Interviewer: A lone cysteine, just after two leucines, marks this site on major sperm protein from Spiruromorpha. The target sequence is: MAKVPAVKLRDGMKMEPGLLCWHVSGGIQKLFLTNQSKERRAIKIKCSDNRLYRVSSVFNILEPGETIGIDIVRQNGGSKPDKMLFLWTKAEKSDTNASKLFDKFSSYPMLVLPLIVNNPTD

The starting minibinder, 80 residues long, is: GLTDKELAMYLVLKFMSIDAEKKTDDEIIKELYDFYKELRKENGKAPEKTDKQKLDIVKQVFFIMYDVYKKDPAAVKNIN

What kind of evidence do we have?

Designer: All structures and binding outcomes here are computed, and none has been measured.

Interviewer: The first trial changes the binder's L to Y at position 13 and I to N at position 79. Would one anticipate weaker binding?

Designer: No, better binding is predicted. In helix 1, L13 rests on target P5, whereas tyrosine meets target V4 and hydrogen-bonds to the backbone of P5 and V7. Loop residue 79 trades packing against target L9 for a bond to its backbone and contact with K8. Either mutation could explain the gain, and both enter the baseline, the best design so far.

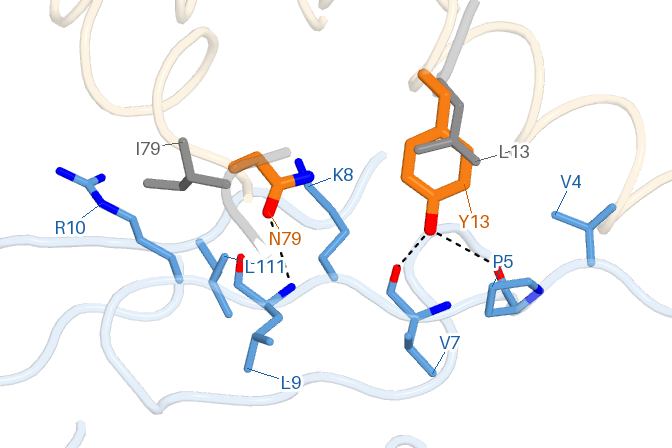
L to Y at position 13 and I to N at position 79, with old side chains gray, new ones orange, and target residues including P5, V7 and L9 blue. Only one of the repeated predictions is pictured each time, with dashes for its possible hydrogen bonds; the description keeps to bonds found in a majority of the models.

Interviewer: Judge N to S at position 80: does binding drop?

Designer: No, predicted binding holds steady. This loop residue loses its backbone-to-backbone hydrogen bond with target L9, and serine only grazes target R10, so that bond seems dispensable. The baseline keeps N80.

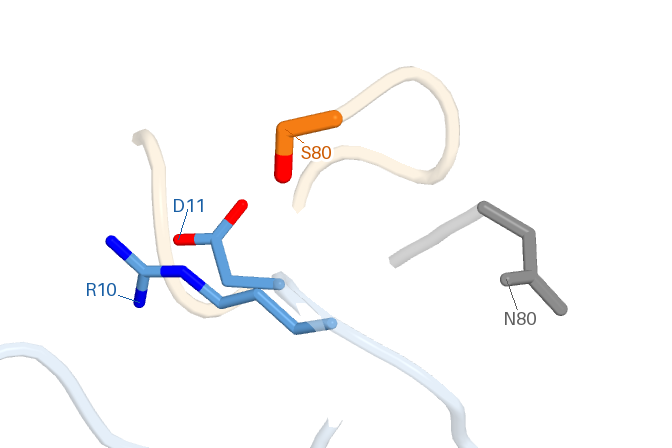
N to S at position 80 near target R10 and D11, with the old binder laid onto the new pose.

Interviewer: Pick the word for K to Q at position 5: stronger or weaker?

Designer: Far stronger, by prediction. In helix 1, lysine lies against target P17, L19 and C21. Glutamine lies along L19, L20 and C21 and hydrogen-bonds to the cysteine's backbone. Its neutral amide probably suits that backbone better than a flexible, charged tip. Binder V61 also gains contact with target I116. Q5 joins the baseline.

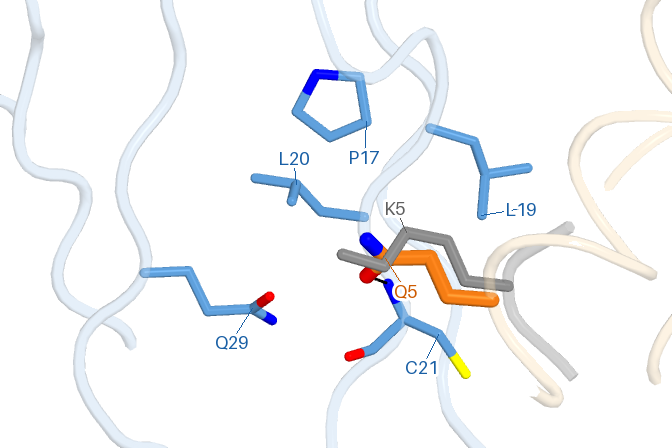
K to Q at position 5, beside target L19, L20 and C21.

Interviewer: Tell me if A to E at position 74 compromises binding.

Designer: No, modelled binding is about the same. Either loop residue merely brushes target R10, with no salt bridge despite glutamate's opposite charge. A74 stays.

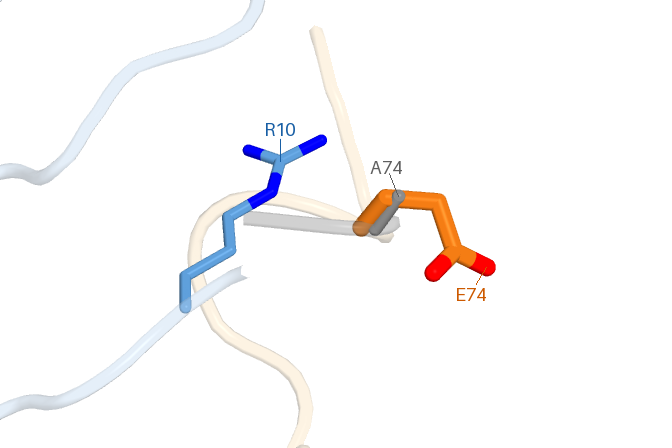
A to E at position 74, near target R10.

Interviewer: Would one expect D to L at position 72 to bind less well than the baseline?

Designer: Yes, far weaker binding is expected. The loop aspartate forms a salt bridge with target R10 and touches M110, while leucine finds no lasting contact. The charge pair plausibly anchors this loop, and D72 remains.

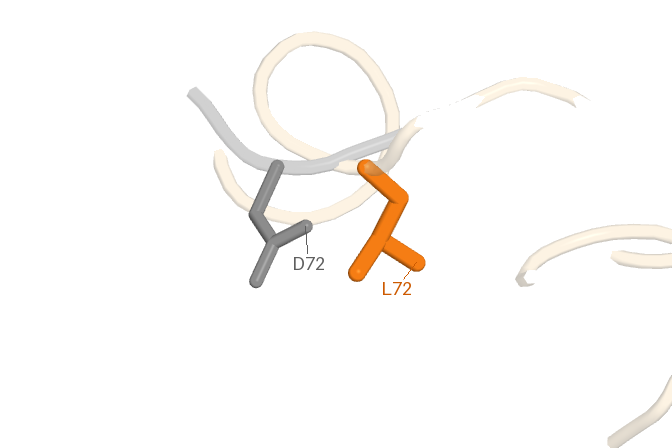
D to L at position 72, with the old binder laid onto the new pose and no target residue close enough to draw.

Interviewer: Take Q to K at position 5, I to Y at position 64 and A to T at position 74. Does binding drop?

Designer: Yes, predicted binding drops sharply, and the baseline stands. No reliable pose emerges, so explanations are tentative. Lysine undoes the earlier gain, and tyrosine may crowd the spot where I64, in helix 3, meets target P81, D82, K83 and P114.

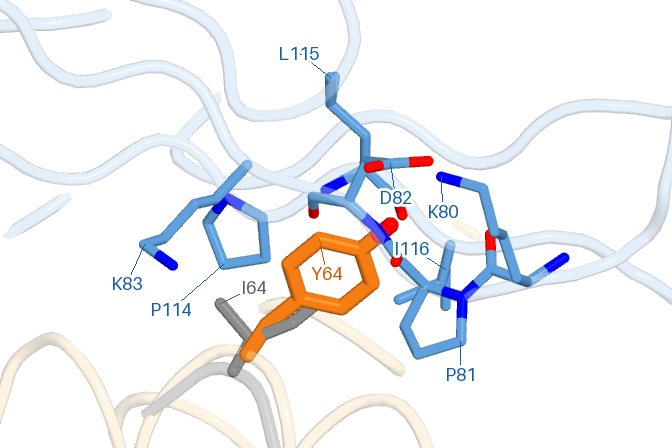
I to Y at position 64 near target P81, K83 and P114, with the variant laid onto the earlier pose.

Interviewer: Stronger or weaker with M to E at position 9, D to P at position 25 and F to T at position 63?

Designer: Stronger, in the prediction. In helix 1, methionine spreads across target P5, A6 and P17 through L19. Glutamate touches just P17 and G18 but hydrogen-bonds to the G18 backbone. Position 25, in helix 2, has no stable contact either way, and position 63 gives up target P81. Meanwhile, binder V12 gains packing against target L19 and P114. The new bond may help, though no mutation is isolated. All three carry forward.

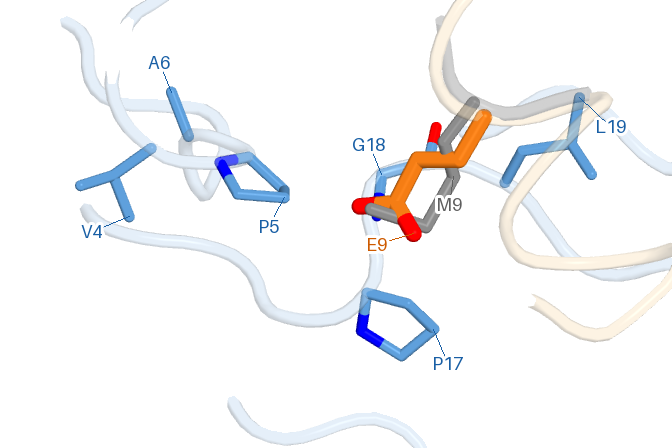
M to E at position 9, near target P5, P17 and G18.

Interviewer: Tell me if E to D at position 38, K to E at position 41 and I to V at position 64 compromise binding.

Designer: No, computed binding is intact, and the baseline is unchanged. The two helix 2 positions make no lasting target contact before or after. The smaller valine loses target P81 and D82 but keeps K83 and P114, which apparently suffices.

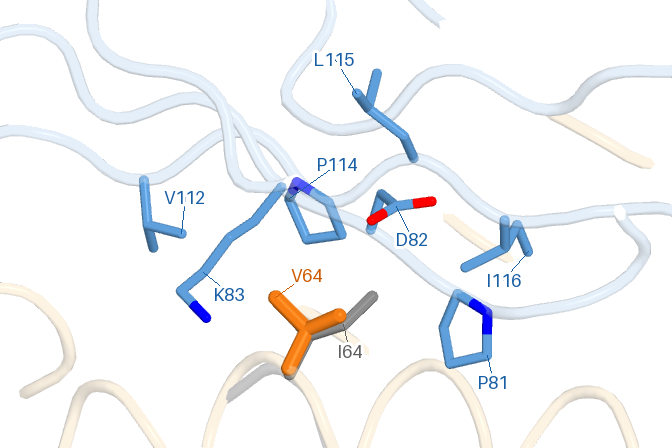
I to V at position 64, near target P81, K83 and P114.

Interviewer: Would you anticipate a loss from Q to V at position 5, V to M at position 12 and V to K at position 61?

Designer: Yes, a large loss is predicted, so none is kept. The binder cannot be placed with confidence, leaving only clues. Valine lacks the amide that bonds to target C21, methionine may crowd target L19 and P114, and lysine brings charge beside the target's hydrophobic I116.

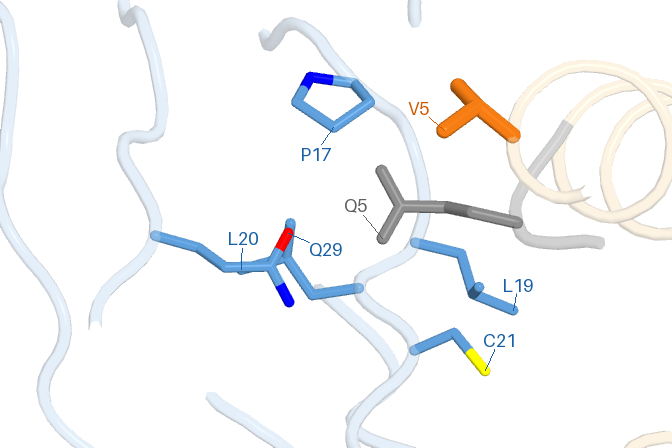
Q to V at position 5 near target L20 and C21, with the variant laid onto the earlier pose.

Interviewer: Judge T to S at position 50 with A to E at position 74: does binding fall?

Designer: Yes, predicted binding falls steeply, and both are set aside. Loop residue 50 loses only a faint touch on target D122, and residue 74 still skims target R10, which hardly explains it. Farther off, binder E9 loses target P17 and its bond to G18, which may contribute.

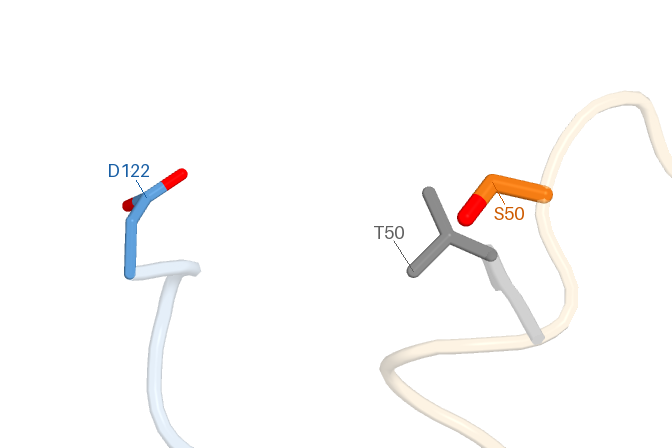
T to S at position 50, near target D122.

Interviewer: Which word fits K to R at position 49, K to T at position 52 and D to E at position 72: stronger or weaker?

Designer: Neither; modelled binding is about equal, so the baseline holds. Residue 49 loses its hydrogen bond to target N118, and residue 52 its slight contact with target D122. E72 keeps target M110 but loses the R10 salt bridge. That qualifies my earlier reading: the M110 contact or an acidic side chain may matter more than the bridge itself.

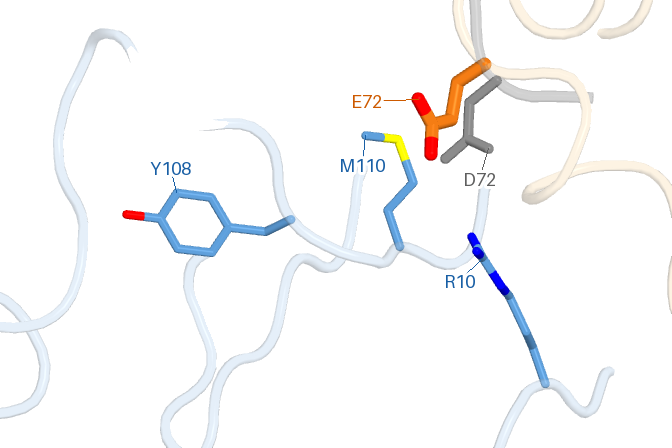
D to E at position 72, near target R10, Y108 and M110.

Interviewer: Tell me if A to E at position 74 alone compromises this baseline.

Designer: No, predicted binding is comparable, and alanine stays. Contact with target R10 remains marginal. The steep fall earlier therefore seems to involve serine 50, alone or in combination.

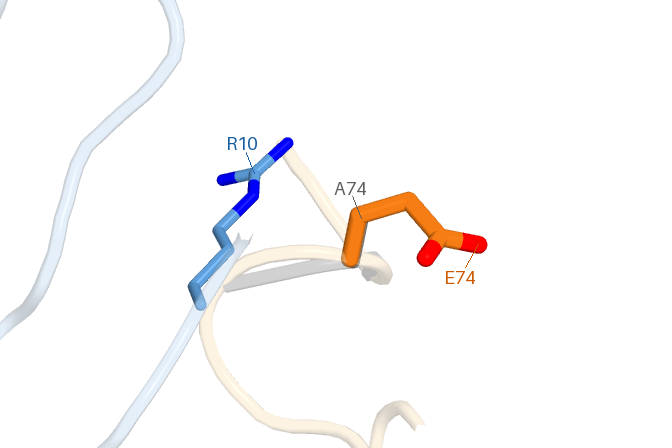
A to E at position 74, beside target R10.

Interviewer: Would one expect weaker binding from Q to N at position 5, I to V at position 64 and A to E at position 74?

Designer: No, similar binding is expected. Asparagine gives up packing against target L20 but bonds to the backbone of both L19 and C21, suggesting that either amide serves. V64 retains target K83 and P114, and E74 scarcely reaches target R10. The baseline stays.

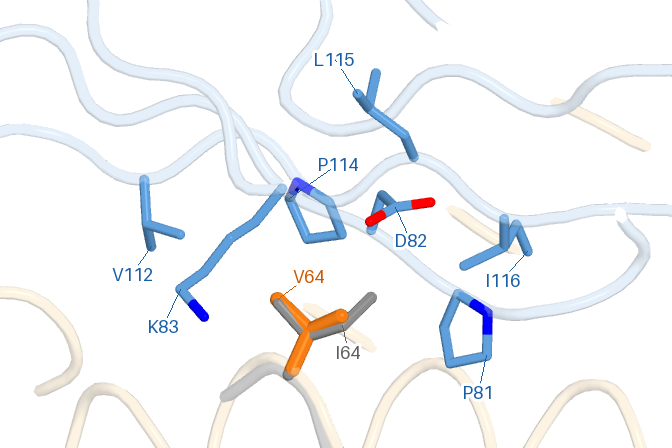
I to V at position 64, beside target D82, K83 and P114.

Interviewer: Judge D to N at position 4, Y to Q at position 10 and A to E at position 74: does binding drop?

Designer: Yes, computed binding drops, so none carries forward. In helix 1, residue 4 keeps its hydrogen bond to target N118, while residue 10 shifts from target P5 to V4. Losing an aromatic ring against proline is a plausible cause, though the lost charge at position 4 could also count.

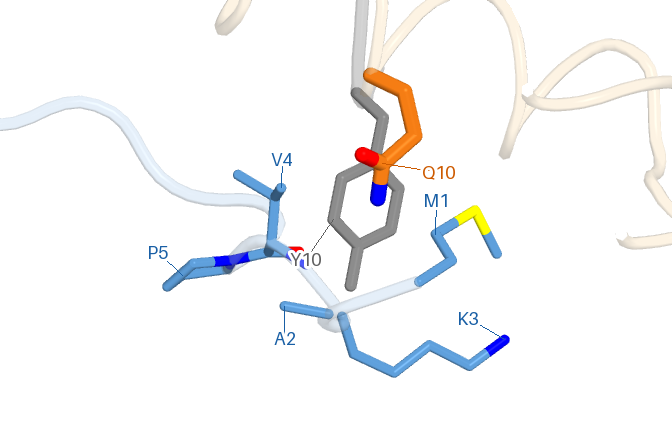
Y to Q at position 10, near target V4 and P5.

Interviewer: Stronger or weaker for Q to R at position 5, E to F at position 42 and I to L at position 57?

Designer: Far weaker, by prediction, and the baseline stands. Arginine lies against target P17, L19 and C21 without the backbone bond, as lysine did, making it the likeliest cause. However, residue 42 also loses a glancing contact with target M1, and while L57 keeps target I116, binder V61 loses it.

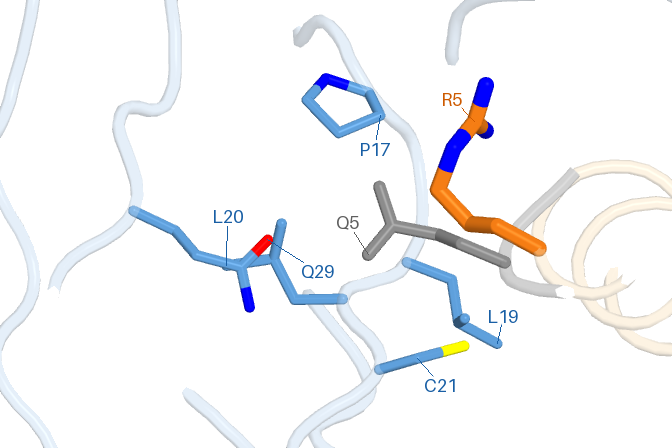
Q to R at position 5, near target P17, L19 and C21.

Interviewer: Tell me if I to V at position 64 compromises binding by itself.

Designer: No, predicted binding is essentially unchanged. Valine again holds target K83 and P114 while releasing P81 and D82, so isoleucine's extra carbon appears to add little. The baseline keeps I64.

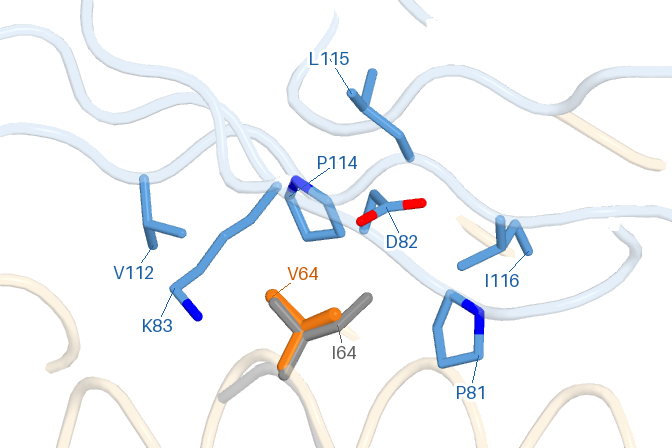
I to V at position 64, among target P81, D82, K83 and P114.

Interviewer: Which design is best overall?

Designer: The one carrying Q5, E9, Y13, P25, T63 and N79. It is predicted to bind far better than the start, with a confidently modelled interface. Its sequence is: GLTDQELAEYLVYKFMSIDAEKKTPDEIIKELYDFYKELRKENGKAPEKTDKQKLDIVKQVFTIMYDVYKKDPAAVKNNN

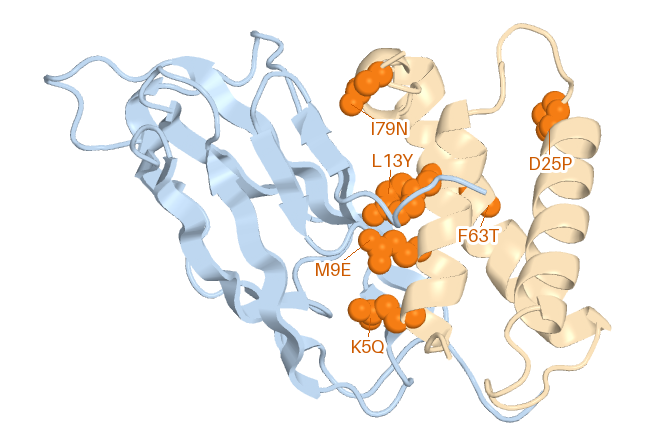
The final complex, with the target pale blue, the binder pale orange and side chains that differ from the start as orange spheres.

Interviewer: What does this target want from a binder?

Designer: The predictions favor side chains that hydrogen-bond to its backbone. The clearest is an amide at binder position 5, facing target C21. E9 bonding to target G18, N79 bonding to target L9, and tyrosines 10 and 13 against target P5 also look favorable, though their evidence comes from grouped mutations.

Hydrophobic packing supports those bonds: binder V12 against target L19 and P114, I57 and V61 against target I116, and isoleucine or valine at position 64 against target K83 and P114. Position 72 favors an acidic residue that reaches target M110.

The predictions argue against lysine at position 5 and leucine at 72 and, less certainly, against arginine or valine at 5, serine at 50, and added bulk or charge in the hydrophobic patch.